# Tuning an antibody Fv against a DUF559 domain

The starting design was an antibody Fv set against a DUF559 domain-containing protein from Rhizobiaceae.

Target sequence: MRLDATDAEAIVWSHIRNRLLNGFKFRRQVPIGPYIADFVCQERKLVVELDGFQHAESSHDLVRDQYLNTLGYRVLRFWNQDVYSSLHDVLRHLVEVLEGRA

Starting design: VH: EVQLVQSGAEVKKPGASVKVSCKASGYTFTDYFMHWVRQAPGQGLEWIGYIDPRYGSTTYRRKFQGRVTMTADTSTSTVYMELSSLRSEDTAVYYCAREDDDDDHSDYWGQGTLVTVSS VL: DVQVTQSPSSLSASVGDRVTITCRSSQSSSELLISNLVSWYLHKPGKAPQLLIYEASTRASGVPDRFSGSGSGTDFTLTISSLQPEDFATYYCQQIYSGSYTFGQGTKVEIK

Folding the sequences together gives this model.
Amino acid sequence: MRLDATDAEAIVWSHIRNRLLNGFKFRRQVPIGPYIADFVCQERKLVVELDGFQHAESSHDLVRDQYLNTLGYRVLRFWNQDVYSSLHDVLRHLVEVLEGRA
Amino acid sequence: EVQLVQSGAEVKKPGASVKVSCKASGYTFTDYFMHWVRQAPGQGLEWIGYIDPRYGSTTYRRKFQGRVTMTADTSTSTVYMELSSLRSEDTAVYYCAREDDDDDHSDYWGQGTLVTVSS
Amino acid sequence: DVQVTQSPSSLSASVGDRVTITCRSSQSSSELLISNLVSWYLHKPGKAPQLLIYEASTRASGVPDRFSGSGSGTDFTLTISSLQPEDFATYYCQQIYSGSYTFGQGTKVEIK
């Protein structure tokens, strides 16, 4: 049985895997406590999450982010739609965060 | 040890399709992208595309979009590349190649599969 | 689309010679996407290609130290400091840019 990722997750991973984004190492689908993070760059303590519109007002995101923050992670979220329509801007912002400019 | 073993040589007529297999062993199949690269006689290497075998997602070089399909079967650790509407210029040796490990940067290539397209 | 041009297309050399091959990319650099990775491959007839250099300058596992890579931006160089009999082959640079992979046209290194 083949596992399907969301299109947005597959797109982002194809650009950040294998140190392709300015040499930073990412892992995908990383367990952290009770949660599974979409992508993690451990050397920058950065969690990257991709969200659909229905997640915009979820109180679960606040609780999840606070938990990750207590472990020293910064959480950076992008809308799936921005990945589809504005990938260059998503990757640019991600690099700015990784390099300490945002 | 990592091995990539490809299916045997094929002879096809123009307009047909070919499906080349690449069976992987010696590593966790779903952890690495698989690339396909070809070399026509007297020509250089040409990248065709890759597949993420965990999710089946693919990226193809634009000139092959619409003619190439890559699939992965995790139960057999095998990747397939199918090229349709074959032309004589598709005559080439086709290689699968596992993407290098981002920690030790060792890559691995299959032995190559000759596809000949002739009338 | 990125174009990658190698120079020279071929050369003749003797064992012991220093050999230099250059690779030029047509892409205009973007700071966001400057993780343009250049790799060098060796290819002999009847054998699979072999990775020599990745990230412009780092030797792959098991590659002898006579192979070195350098360069940045749009211009990259592979140098073989002292050519050995096993080094007569065709060499390819490959650029990775924004998820796309492009080989140069190749440089054939022949025995003089």

All structures and outcomes here came from computational prediction, and none was measured. Binder residues are marked HC (heavy chain) or LC (light chain), and target residues have no prefix. Numbering is sequential along each chain, without an antibody scheme.

The design surrounded R17, in a target loop. HC F33 and HC Y50 packed against this arginine, HC E99 formed a salt bridge with it, and LC Y101 hydrogen-bonded to it. The acidic CDR-H3 also reached N18, R19 and K25, while CDR-H2 met R28 and CDR-L1 rested on the helix carrying H88.

## CDR-L3 and the edges of the site

The mutation LC G99L, in CDR-L3, was predicted to be helpful. Glycine had only grazed H15, whereas leucine packed against both S14 and H15, probably covering helix surface that had been left open. Elsewhere, HC Y55 shifted from R28 to T6 and E9, and HC D102 lost a backbone hydrogen bond to R19. This variant became the working design.

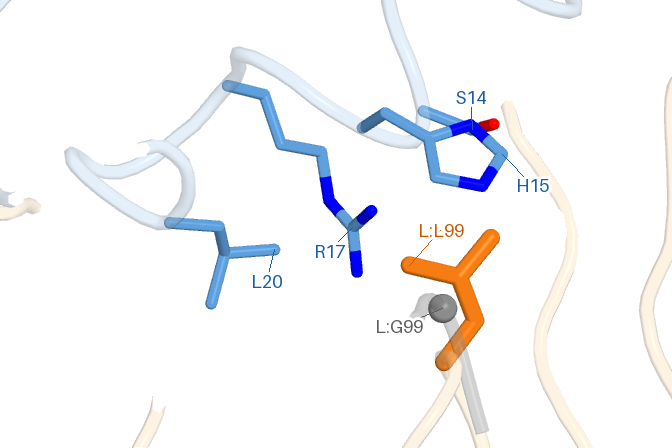
LC G99L is shown near S14, H15, R17 and L20, with the old side chain gray, the new one orange and target residues blue. The close-ups each come from a single predicted structure, whose polar contacts are dashed; a bond that most other predictions lack is treated as absent in the text.

The combination HC R54E/LC E31D/LC I96D was inferior by the score and was set aside. HC position 54 lost its contact with R28, and LC position 31 its faint touch on H88. LC D96 exchanged packing on L20 for a salt bridge with R27, and the binder adopted a different pose. No single mutation could be blamed.

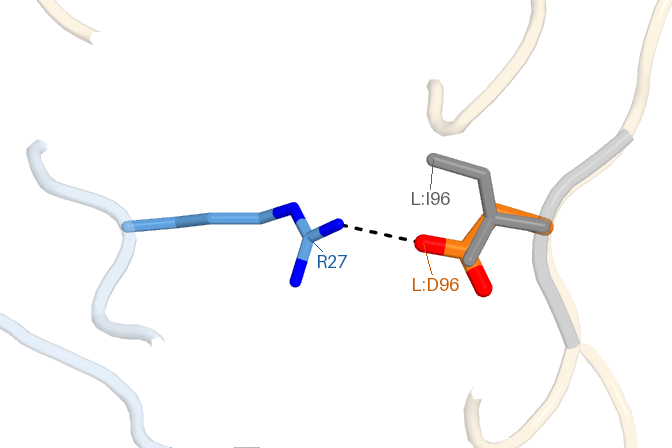
LC I96D is shown with R27, the old binder overlaid on the new pose.

LC I96W was predicted to be harmful. Tryptophan kept the isoleucine's contact with L20 and also reached R17. HC R54 gained contacts with Q29, but HC D103 lost a salt bridge to K25. The bulky ring may have nudged the neighboring loops, and isoleucine was retained.

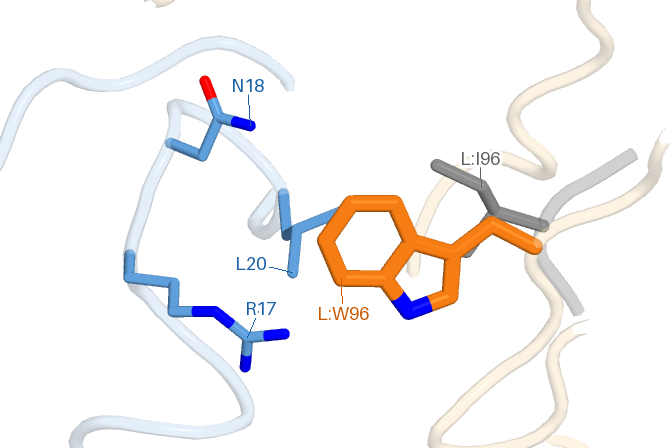
LC I96W is shown beside R17, N18 and L20.

## The residues around R17

HC F33Q, in CDR-H1, was far inferior by the score. Phenylalanine had lain against W13, S14 and R17, and with glutamine the binder could not be placed reliably. A flexible amide was probably a poor substitute for that flat, nonpolar face.

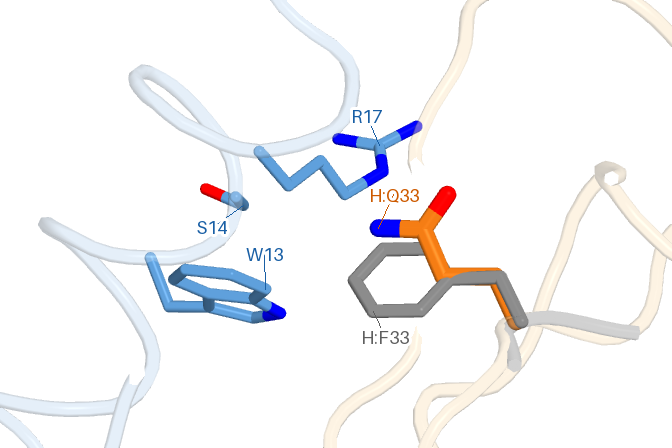
HC F33Q is overlaid on the earlier pose beside W13, S14 and R17.

The triple variant HC R54E/HC E99T/LC L99S was predicted to be very harmful. The original residues had touched R28, R17 and N18, and S14 and H15, respectively, and no dependable pose remained without them. Losing a salt bridge together with leucine packing was a plausible cause, but the effects could not be separated.

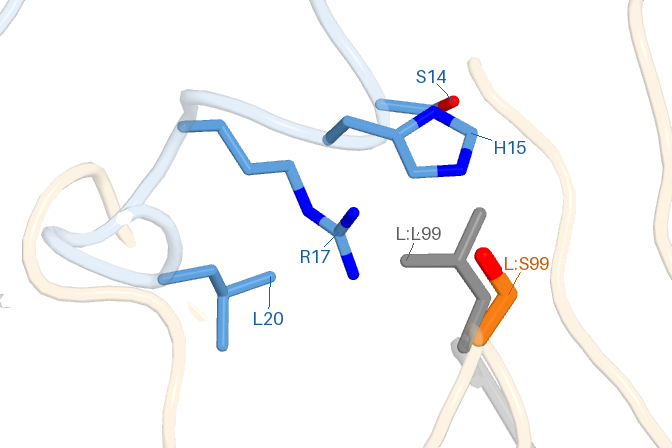
LC L99S is overlaid on the earlier pose beside S14, H15, R17 and L20.

By the score, LC Y101E was greatly inferior to the working design. Tyrosine's hydrogen bond to R17 gave way to a marginal contact, and both HC F33 and LC L99 came off S14. Although glutamate complements arginine in charge, it may have lacked the reach and rigidity needed here.

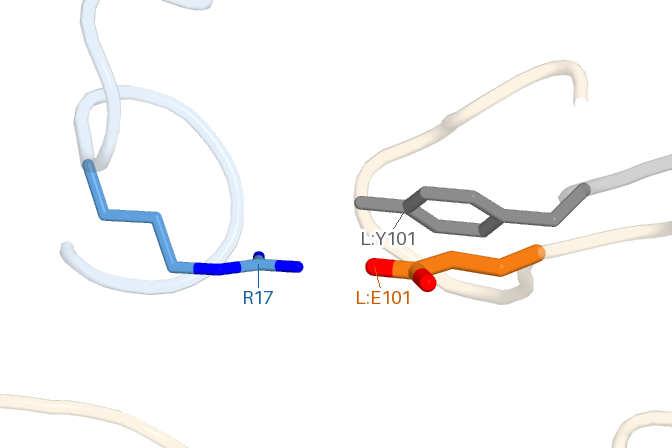
LC Y101E is shown next to R17.

HC E99D, in CDR-H3, was predicted to be harmful. Aspartate preserved the salt bridge with R17 but no longer packed against it, and the hydrogen bond to N18 became a simple packing contact. The bridge from HC D103 to K25 also disappeared. Glutamate's extra methylene group apparently mattered even with the charge unchanged.

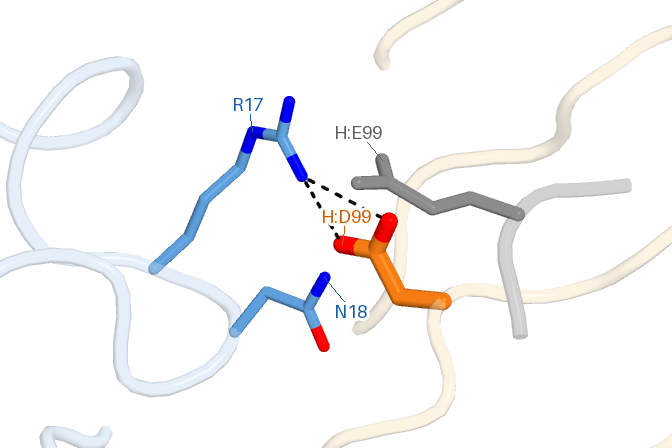
HC E99D is shown with R17 and N18.

The CDR-H2 mutation HC Y50R proved far inferior by the score. Tyrosine only brushed S14 and R17 in the working design, yet arginine left the complex without a well-defined pose. A positive charge so near R17 may have repelled it. The working design still carried only LC G99L.

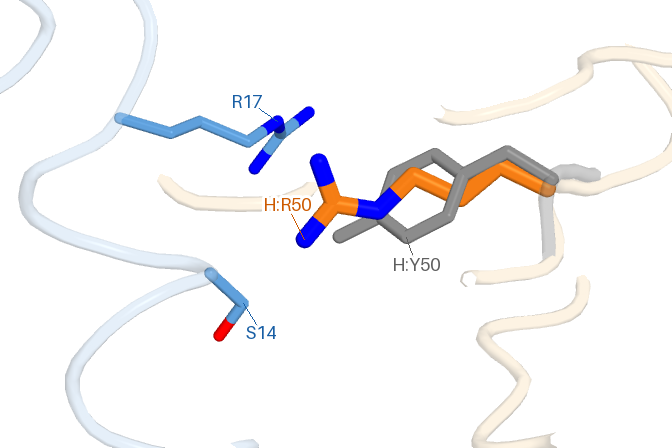
HC Y50R is overlaid on the earlier pose near S14 and R17.

The CDR-L3 mutation LC S98P proved superior by the score. Serine had made no consistent contact, while proline packed against H15 and L20. LC L99 lost S14, but HC D100 and HC D102 gained backbone hydrogen bonds to N18, and HC D103 gained a salt bridge with R19. Proline may have both added nonpolar surface and steadied the loop. It joined the working design.

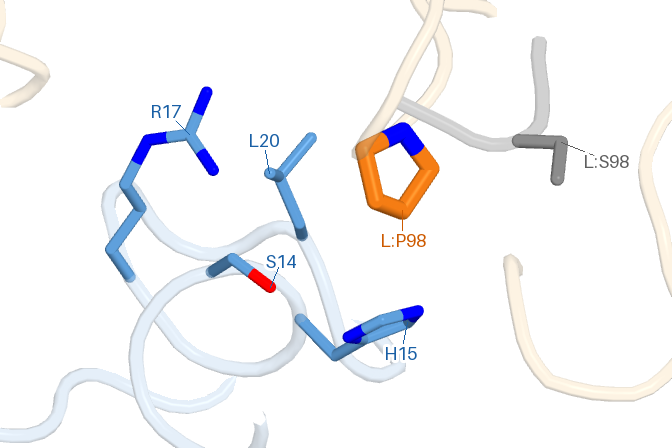
LC S98P is shown with S14, H15, R17 and L20, the old binder overlaid on the new pose.

## CDR-H3 and the flanking loops

Together, HC Y55V/HC D102R/LC L32W were predicted to be helpful. HC Y55 had packed against T6, E9, A10 and R28, whereas valine scarcely reached R28. HC R102 kept the aspartate's packing on N18 and its hydrogen bonds to N18 and the R19 backbone, but gave up salt bridges with R19 and K25. LC W32 settled against H88, which leucine had only skimmed, and HC E99 stopped packing on R17. With so much lost, the contacts did not readily explain the gain. All three mutations were carried forward.

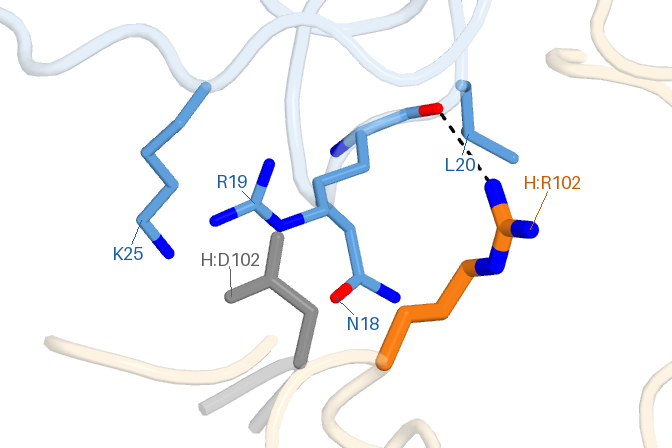
HC D102R is shown among N18, R19, L20 and K25.

For HC D103P, the predicted effect was severely harmful. Aspartate had bridged to R19 and K25, and the proline variant had no trustworthy pose. Proline removes the charge, but it also restricts the backbone and lacks an amide hydrogen, so it may have distorted CDR-H3. It was not kept.

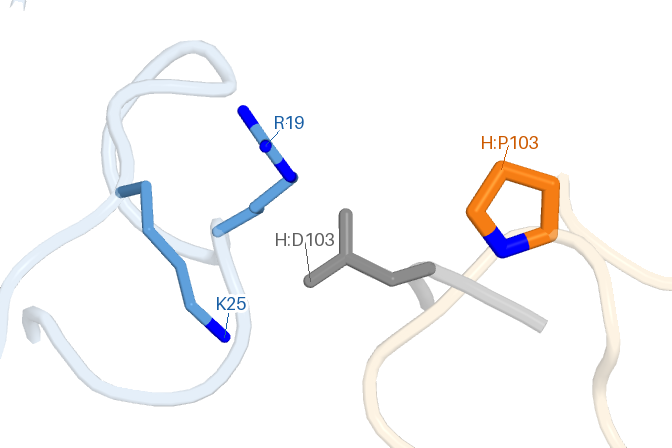
HC D103P is overlaid on the earlier pose beside R19 and K25.

LC W32I, in CDR-L1, was predicted to be harmless but brought no gain. Packing on H88 was replaced by light touches on N22 and H88, suggesting that the large ring contributed little. Tryptophan stayed in the working design.

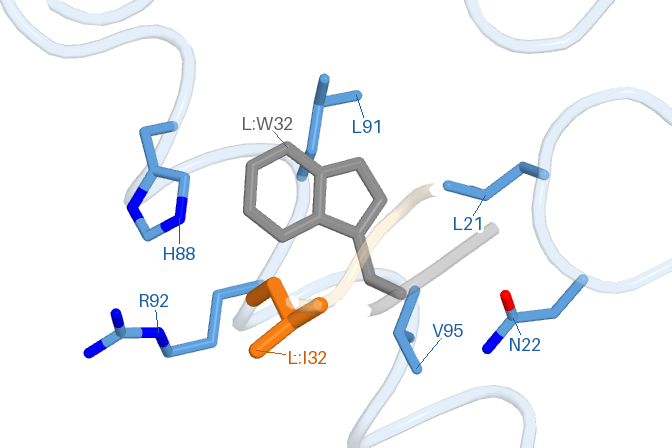
LC W32I is shown near N22, H88, L91 and V95.

The reversion LC W32L was about level with the working design by the score. Leucine hardly met H88, again at no apparent cost. The earlier triple variant therefore probably owed its advantage to HC Y55V, HC D102R or both. The working design was unchanged.

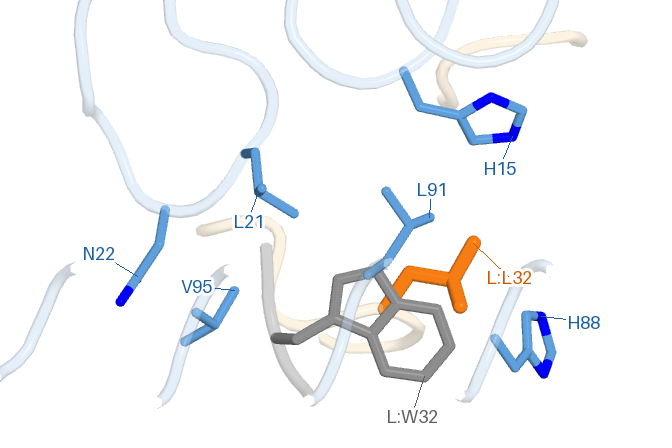
LC W32L is shown near N22, H88, L91 and V95.

## The target surface from W13 to K25

HC F33L was predicted to be strongly harmful. Leucine still packed against R17 but lost W13, while HC Y50 slipped from R17 and LC W32 from H88. Since both glutamine and leucine fared badly, this position seemed to need the size and flatness of a ring, beyond hydrophobicity alone.

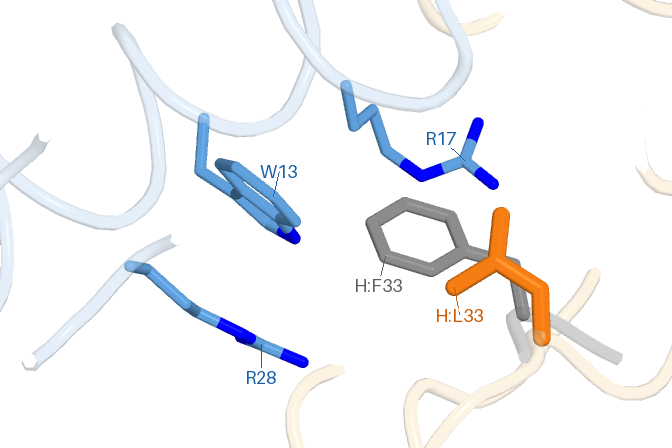
HC F33L is shown with W13, R17 and R28.

The variant HC Y50R/HC R54I/LC P98D was far inferior by the score. HC Y50 had packed on R17 and HC R54 on R28, while LC P98 had touched H15 and made a backbone hydrogen bond to R17. The replacements yielded no reliable pose. HC Y50R had done similar damage alone and may have been sufficient, although the other two could have contributed.

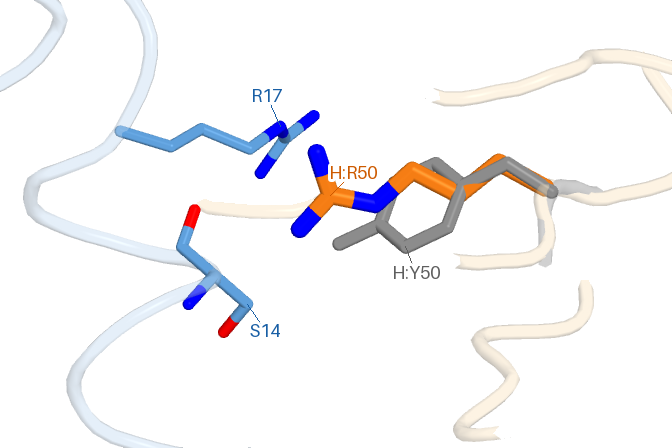
HC Y50R, from the triple variant, is overlaid on the earlier pose near S14 and R17.

HC D103T was predicted to be harmless, with no clear benefit, and was not adopted. Threonine replaced the salt bridges to R19 and K25 with a hydrogen bond to R19, and LC L33 gained packing on L91. The charge thus appeared dispensable, which pointed to backbone constraint as the likelier problem with proline.

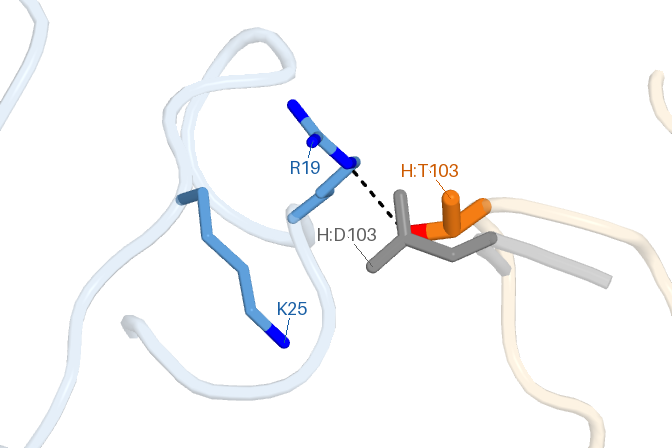
HC D103T is shown beside R19 and K25.

## The interface as a whole

The best design combined HC Y55V/HC D102R with LC L32W/LC S98P/LC G99L. It was far superior to the start by the score, and its interface was predicted with confidence.

Final design: VH: EVQLVQSGAEVKKPGASVKVSCKASGYTFTDYFMHWVRQAPGQGLEWIGYIDPRVGSTTYRRKFQGRVTMTADTSTSTVYMELSSLRSEDTAVYYCAREDDRDDHSDYWGQGTLVTVSS VL: DVQVTQSPSSLSASVGDRVTITCRSSQSSSEWLISNLVSWYLHKPGKAPQLLIYEASTRASGVPDRFSGSGSGTDFTLTISSLQPEDFATYYCQQIYPLSYTFGQGTKVEIK

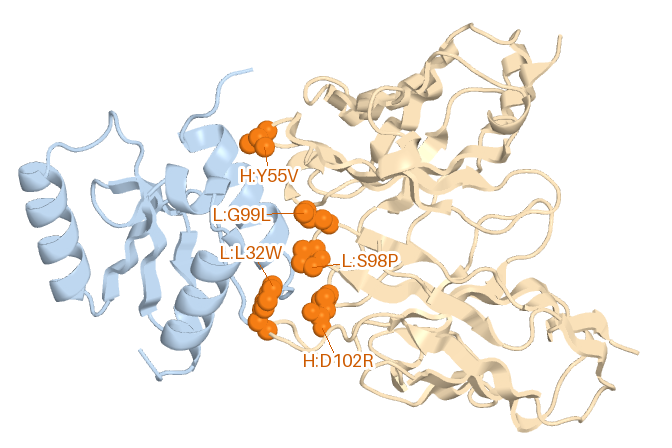
The final complex is shown with the target pale blue, the binder pale orange and the side chains that differ from the start as orange spheres.

The predictions favored a binder that enclosed R17, with an aromatic ring at HC 33 that also reached W13, tyrosines at HC 50 and LC 101, and glutamate rather than aspartate at HC 99. Beside this core, they favored nonpolar cover for H15 from proline at LC 98 and leucine at LC 99. CDR-H3 held N18 and R19 partly through backbone hydrogen bonds and did not require an acid at HC 102 or HC 103. HC D52 paired with R28, although its importance was untested, and LC 32 accepted each hydrophobic side chain tried.

The changes to avoid, by these predictions, were removing the rings around R17, placing arginine at HC 50, enlarging LC 96 to tryptophan and putting proline at HC 103. Although this site was rich in positive charge, close fit around R17 and H15 appeared to count for more than additional acidic residues.